Engineer: A phenylalanine on a target helix lies between two helices of our minibinder. The target is an HTH marR-type domain-containing protein from Enterococcus.

Target sequence: MEKALGTFNMAVFAEIFSLMGNILFEEIGLEDLKLTKMEILELVVISSNEGITMSELAQQIGTSKVQISRSISGLEKAGFVVRKTNGVNRRNVNVYLEDAGKQLFVQKKKQVEDRLNAKTAQMAAEDIQQLSQSLTEAVGILRKYDILRTGNQCEKNTPFD

Starting binder: EDELESYAEFLDAIEEWGELDDEMRKIVDEAKRLLDEAEKAEEKGDGDGIEEIMEKLLPLLFELMRSAMKQMLILFNFFIDDDNQ

Modelled complex:
Amino acid sequence: MEKALGTFNMAVFAEIFSLMGNILFEEIGLEDLKLTKMEILELVVISSNEGITMSELAQQIGTSKVQISRSISGLEKAGFVVRKTNGVNRRNVNVYLEDAGKQLFVQKKKQVEDRLNAKTAQMAAEDIQQLSQSLTEAVGILRKYDILRTGNQCEKNTPFD
Amino acid sequence: EDELESYAEFLDAIEEWGELDDEMRKIVDEAKRLLDEAEKAEEKGDGDGIEEIMEKLLPLLFELMRSAMKQMLILFNFFIDDDNQ
Repeated sequence: MEKALGTFNMAVFAEIFSLMGNILFEEIGLEDLKLTKMEILELVVISSNEGITMSELAQQIGTSKVQISRSISGLEKAGFVVRKTNGVNRRNVNVYLEDAGKQLFVQKKKQVEDRLNAKTAQMAAEDIQQLSQSLTEAVGILRKYDILRTGNQCEKNTPFD
Repeated sequence: EDELESYAEFLDAIEEWGELDDEMRKIVDEAKRLLDEAEKAEEKGDGDGIEEIMEKLLPLLFELMRSAMKQMLILFNFFIDDDNQ
């Protein structure tokens, strides 16, 4: 794995990460949502995986279970999520969105999209097409090999896992 | 030298991202320490010293990059890539 990562240009990744972060951070910003970045990540992951366990949530975000437990408590008190224990297996605590949590990002998605479109409005149309195509291919390759999920398929959800 | 400056900028971006758990904060702190040592070794022209430091620094930078990109793309896919079924 280090050999494959060693062929990546770390400096280019650093620049891309900073640029993407600035775009998203301005629109997702803590003041606008009055939520921490961790809380936003948790809500996003739960919205795509309702019923996810606390352990799975920590693994998908890439943080500790202690951190997840602290921040989920805040979201639950705020009425955005609910934790339910499995009646048969108490070790499985599943997390679901409440209605308020489902509604939280409806307008924010549009705002982020509009912000991105405004940032690219200065670019020539053919450069926008080239950039979009290059990014789509790069994301496709990264998803194909699951690089962004911390390695190969250790946490893959199948119907019978 | 340009690489070391780029690594410093990356570490600054990670800290600005915020919400580091204790493990990630330790990794950032160690990476910053190693980066400072690498800069000092470069000033001395100590090529063997730089290489030894990079063997320790680069795995830390890759771990931070992987974690940060994972979180970033969770947000990007949700807010930009309209696949929220």

Analyst: That is target Phe17, flanked by binder helices 1 and 3. All structures and outcomes here are computed predictions, not measurements.

Engineer: Binder Phe10 rests on target Met10, Ala14 and Phe17, and binder Ile80 on target Leu116. Where does F10G+I80R land?

Analyst: Below the starting design, by prediction. Gly10 only grazes the target and Arg80 finds no stable partner. Lost hydrophobic packing probably hurts, but either edit could be responsible.

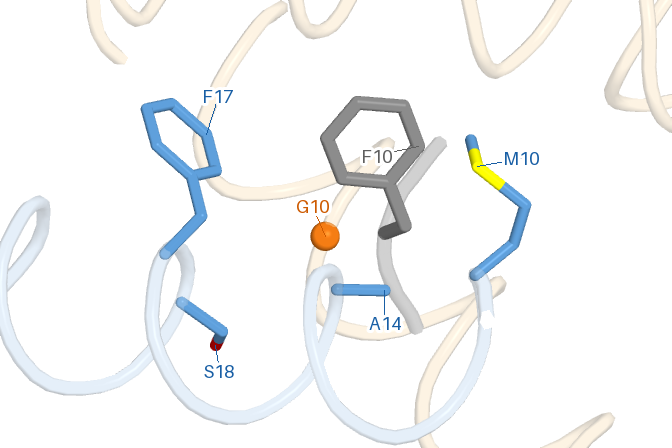
F10G beside target Met10, Ala14 and Phe17, with the old side chain gray, the new orange and target residues blue. Only one of the repeated predictions is pictured each time, with dashes for its possible hydrogen bonds; the text follows the consensus of the predictions, so the two can differ.

Engineer: Binder Met65 touches target Met10 and Phe13. Verdict on M65N?

Analyst: Predicted detrimental. Asn65 keeps Met10 but loses Phe13, suggesting a short polar amide suits this greasy patch poorly.

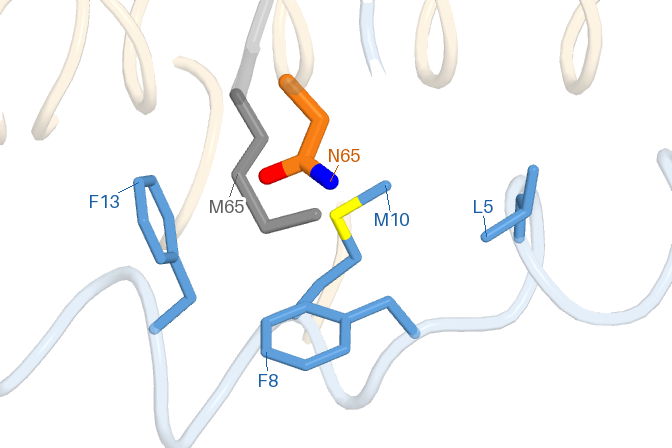
M65N beside target Met10 and Phe13.

Engineer: Binder Met72 contacts target Phe17, Met20 and Gly21; binder Phe79 contacts target Val44, Phe105, Lys108 and Val112. Does M72L+F79Y reduce affinity?

Analyst: Yes, predicted affinity falls. The candidate has no reliable placement, so contacts cannot explain why.

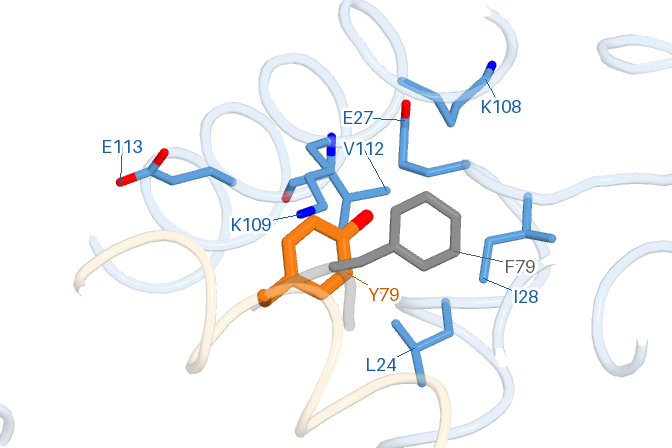
F79Y overlaid on the earlier pose, near target Lys108 and Val112.

Engineer: Binder Phe62 lies against target Leu5 and Met10. Where does F62Y land?

Analyst: On par, as modelled. Tyr62 retains only Met10; the hydroxyl seems tolerated but unhelpful.

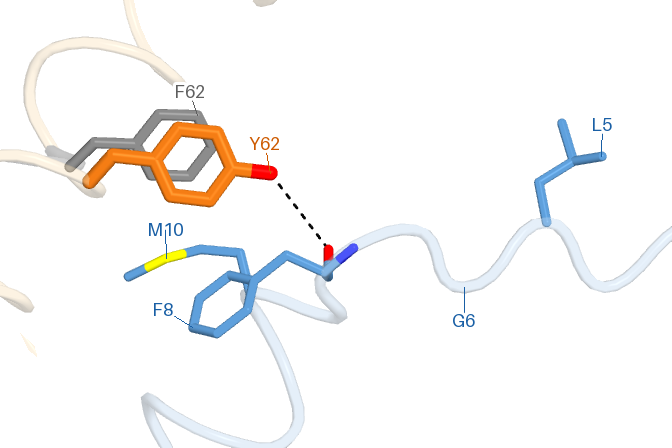
F62Y near target Leu5 and Met10.

Engineer: Binder loop residue Asp21 hydrogen-bonds to target Thr63 and the Ser64 backbone. Verdict on D21E?

Analyst: Detrimental in the prediction. Glu21 keeps Thr63 and reaches target Met38, but loses Ser64, while binder Gln71 releases target Ile61. The longer side chain may fit badly here.

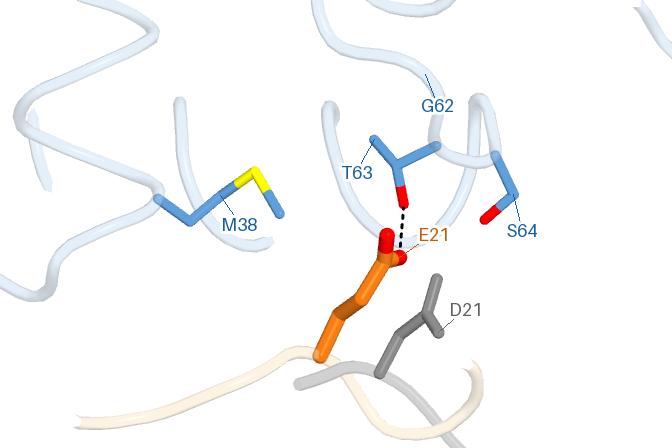
D21E near target Met38, Thr63 and Ser64.

Engineer: Binder Gly18 only brushes target Lys37. Does G18L reduce affinity?

Analyst: No, predicted affinity seems steady. Leu18 reaches target Phe17, perhaps offset by binder Gln71 losing target Ile61. The starting design remains the incumbent.

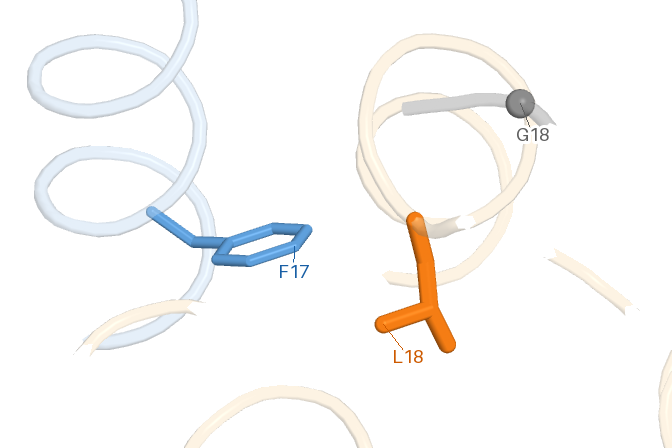
G18L by target Phe17, with the old binder overlaid on the new pose.

Engineer: Binder Leu20 has no stable contact; binder Gln71 touches target Leu41 and Ile61, hydrogen-bonding to the latter's backbone. Where does L20I+Q71H land?

Analyst: Above the incumbent in the prediction, so both edits carry forward. Ile20 meets target Met38, and His71 preserves glutamine's contacts. Added packing or a more rigid hydrogen-bond donor could explain it.

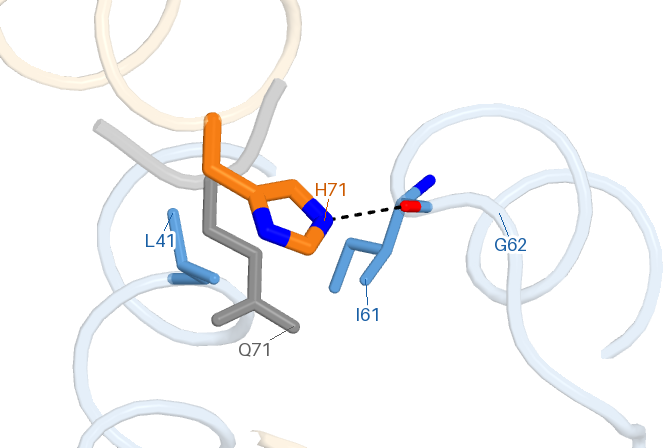
Q71H beside target Leu41 and Ile61.

Engineer: Binder Ser6 grazes target Met10, binder Trp17 covers target Phe17, Gly21 and Lys37, and binder Glu19 lacks a steady partner. Verdict on S6A+W17N+E19P?

Analyst: Predicted beneficial, making this the incumbent. Ala6 meets target Ala11, Asn17 hydrogen-bonds to target Ser18, and Pro19 nestles against target Phe25, Lys37, Met38 and Leu41. Proline may stiffen the loop while covering nonpolar surface, though no edit is isolated.

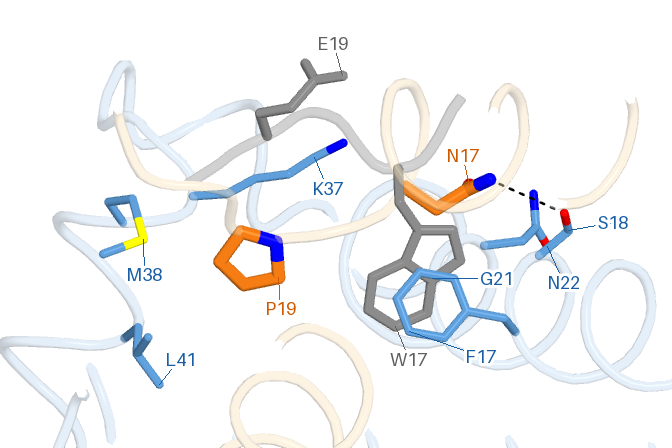
W17N+E19P among target Phe17, Ser18, Lys37, Met38 and Leu41.

Engineer: Binder Ala13 touches target Ala14; binder Phe79 now sits among target Leu24, Val44, Phe105, Lys108, Lys109 and Val112. Does A13E+F79Q reduce affinity?

Analyst: Yes, predicted affinity drops sharply, and the binder shifts. Glu13 meets target Ser18, while Gln79 retains only Val112. Vacating that hydrophobic pocket is a plausible cause, but the new charge may contribute.

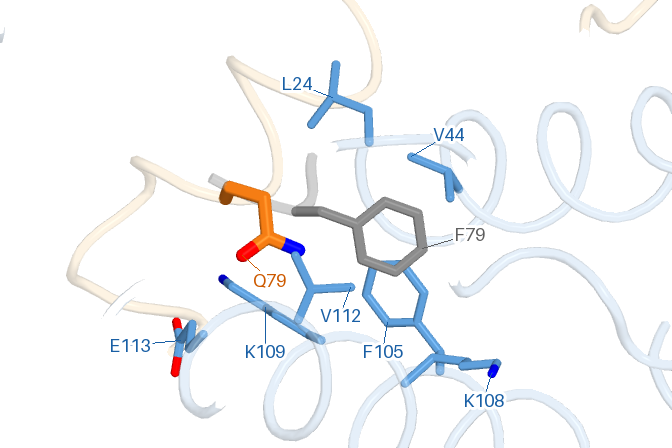
F79Q among target Val44, Phe105 and Val112.

Engineer: Binder Ile80 rests on target Leu116. Where does I80V land?

Analyst: On par in the model, so isoleucine stays. Val80 scarcely reaches target Val112 and Leu116, suggesting that packing here matters little.

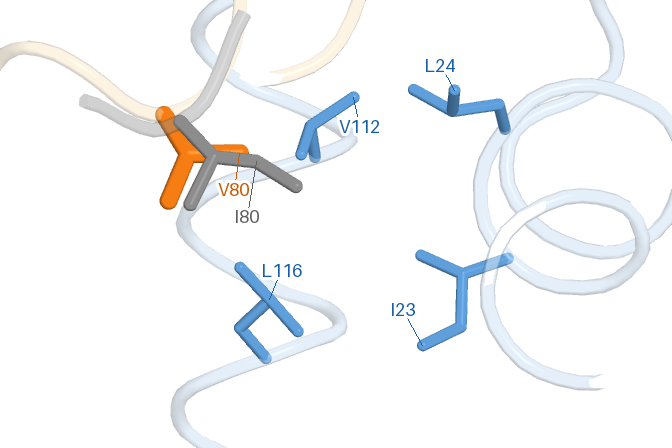
I80V near target Val112 and Leu116.

Engineer: Binder Gly18 skims target Phe17 and Lys37, binder Leu75 touches target Leu24, Phe25, Leu41 and Val44, and binder Asn84 has no steady contact. Verdict on G18Y+L75F+N84G?

Analyst: Predicted neutral, and not kept. The binder shifts, with Tyr18 hydrogen-bonding to the backbone of target Phe17 and Gly21. Phe75 trades Leu41 and Val44 for target Ile28 and Leu116, and Gly84 stays unengaged. Gains and losses may cancel.

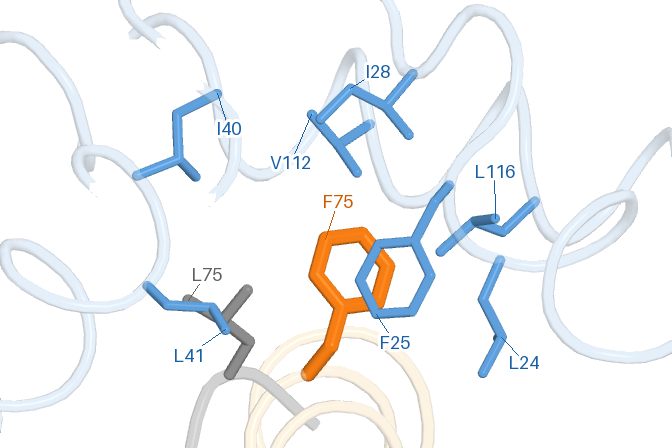
L75F among target Leu24, Phe25, Ile28 and Leu116.

Engineer: Binder Ile14 leans on target Phe17. Does I14W reduce affinity?

Analyst: Yes, modelled affinity decreases. Trp14 hardly meets Phe17, the binder moves, and its Pro19 loses target Leu41. The indole is probably too bulky.

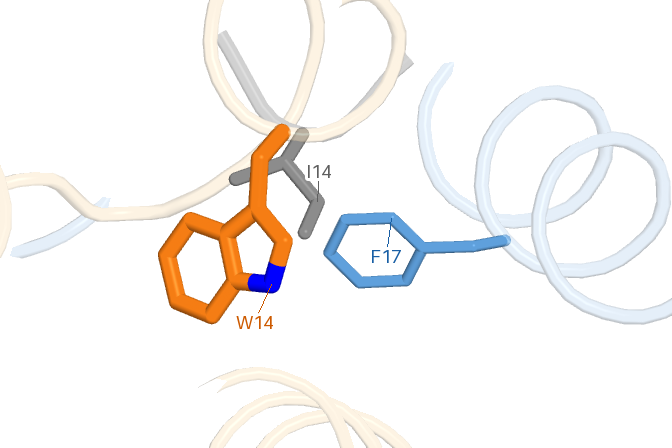
I14W beside target Phe17.

Engineer: Binder Leu73 touches target Leu148, and binder Ile80 target Leu116. Where does L73Q+I80M land?

Analyst: Level by prediction, so the incumbent stands. Gln73 hydrogen-bonds to target Thr136 and touches target Val139, while Met80 keeps Leu116. That bond may compensate for the added polarity.

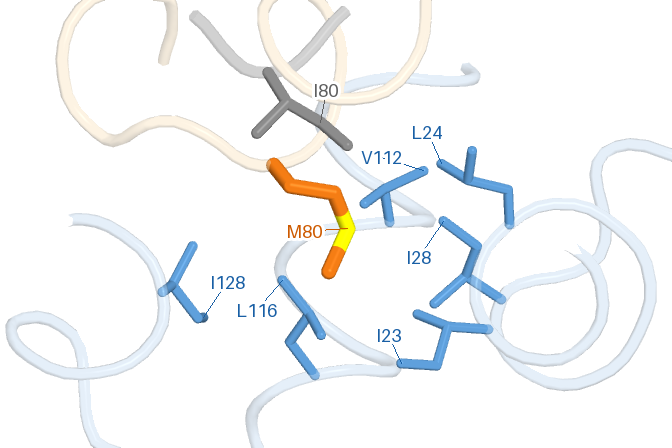
I80M near target Leu116.

Engineer: Binder Asp21 now contacts target Met38, Thr63 and Gln67, hydrogen-bonding to Thr63. Verdict on D21G?

Analyst: Predicted beneficial, and it carries forward. Gly21 makes little contact, but binder Asp22 gains a backbone hydrogen bond with Thr63, and binder Glu23 settles against that threonine. Removing the side chain may let its neighbours fit better.

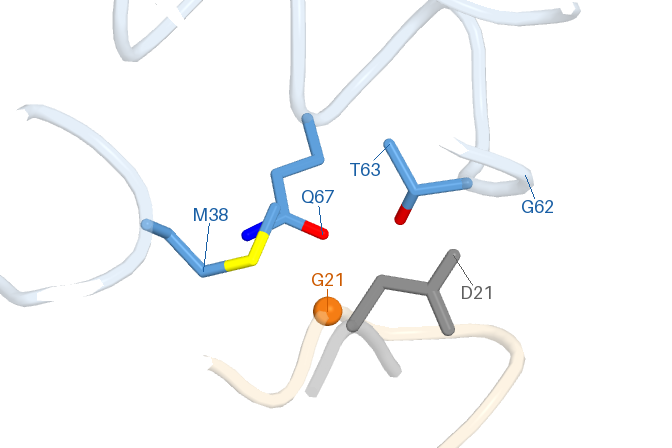
D21G near target Met38, Thr63 and Gln67.

Engineer: Binder Gly18 still skims target Phe17 and Lys37; binder Phe78 touches target Val44, Ser47, Phe105 and Lys109. Does G18V+F78Y reduce affinity?

Analyst: No, predicted affinity increases, and both edits stay. Val18 contacts Phe17, while Tyr78 preserves the ring's packing and hydrogen-bonds to Ser47. That bond is an attractive explanation, since Leu18 reached Phe17 without benefit, but valine may contribute too.

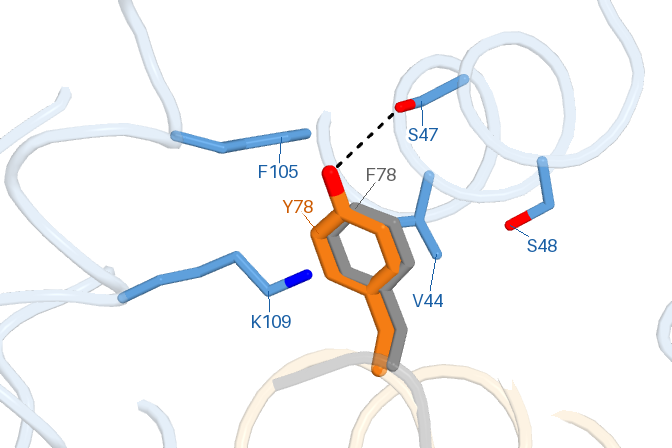
F78Y among target Val44, Ser47, Phe105 and Lys109.

Engineer: Binder Gly21 lightly touches target Met38, Thr63 and Gln67; binder Ile80 now rests on target Ile28. Where does G21D+I80F land?

Analyst: Below the incumbent, as computed. Asp21 regains its Thr63 hydrogen bond, but binder Glu23 loses that residue. Phe80 meets target Ile23 and Leu116. This fits a preference for glycine at binder position 21, though Phe80 could share the blame.

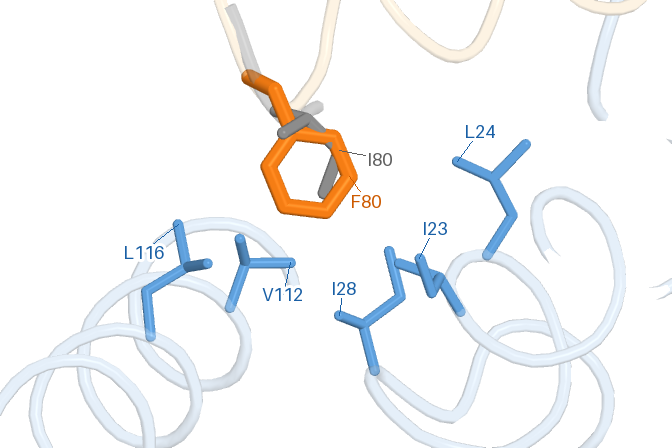
I80F near target Ile23, Ile28 and Leu116.

Engineer: Binder Asp82, in the tail, grazes target Lys109. Verdict on D82L?

Analyst: Predicted neutral, so aspartate stays. Leu82 finds no lasting partner, suggesting this position contributes little.

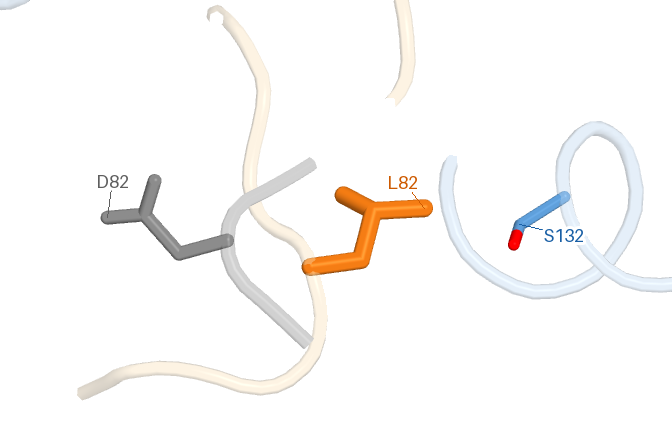
D82L with target Ser132, the old binder overlaid on the new pose.

Engineer: Which design comes out best?

Analyst: The one carrying S6A+W17N+G18V+E19P+L20I+D21G+Q71H+F78Y. It is predicted to be far better than the start, with a confidently modelled interface.

Final binder: EDELEAYAEFLDAIEENVPIGDEMRKIVDEAKRLLDEAEKAEEKGDGDGIEEIMEKLLPLLFELMRSAMKHMLILFNYFIDDDNQ

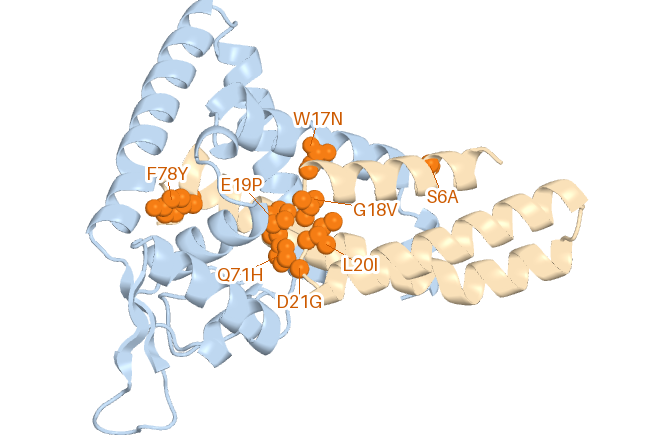
The final complex, target pale blue and binder pale orange, with changed side chains as orange spheres.

Engineer: What does this target want from a binder?

Analyst: The predictions favor hydrophobic cover around target Phe13 and Phe17, supplied by binder Phe10, Ile14, Met65, Met69 and Met72. Further along helix 3, binder Leu75 and Phe79 cover nonpolar surface around target Val44. Polar groups appear useful where they have partners: binder His71 with the target Ile61 backbone, and binder Tyr78 with target Ser47. In the binder loop, the predictions favor glycine at 21 and, within a combined edit, proline at 19 against target Met38 and Leu41.

They disfavor tryptophan at binder position 14, asparagine at 65 and acidic side chains at 21. Stripping the rings from 10 or 79 also looks risky, although that evidence comes from paired edits. Binder positions 62 and 80 tolerate conservative swaps, and 82 accepts leucine, all without predicted gain.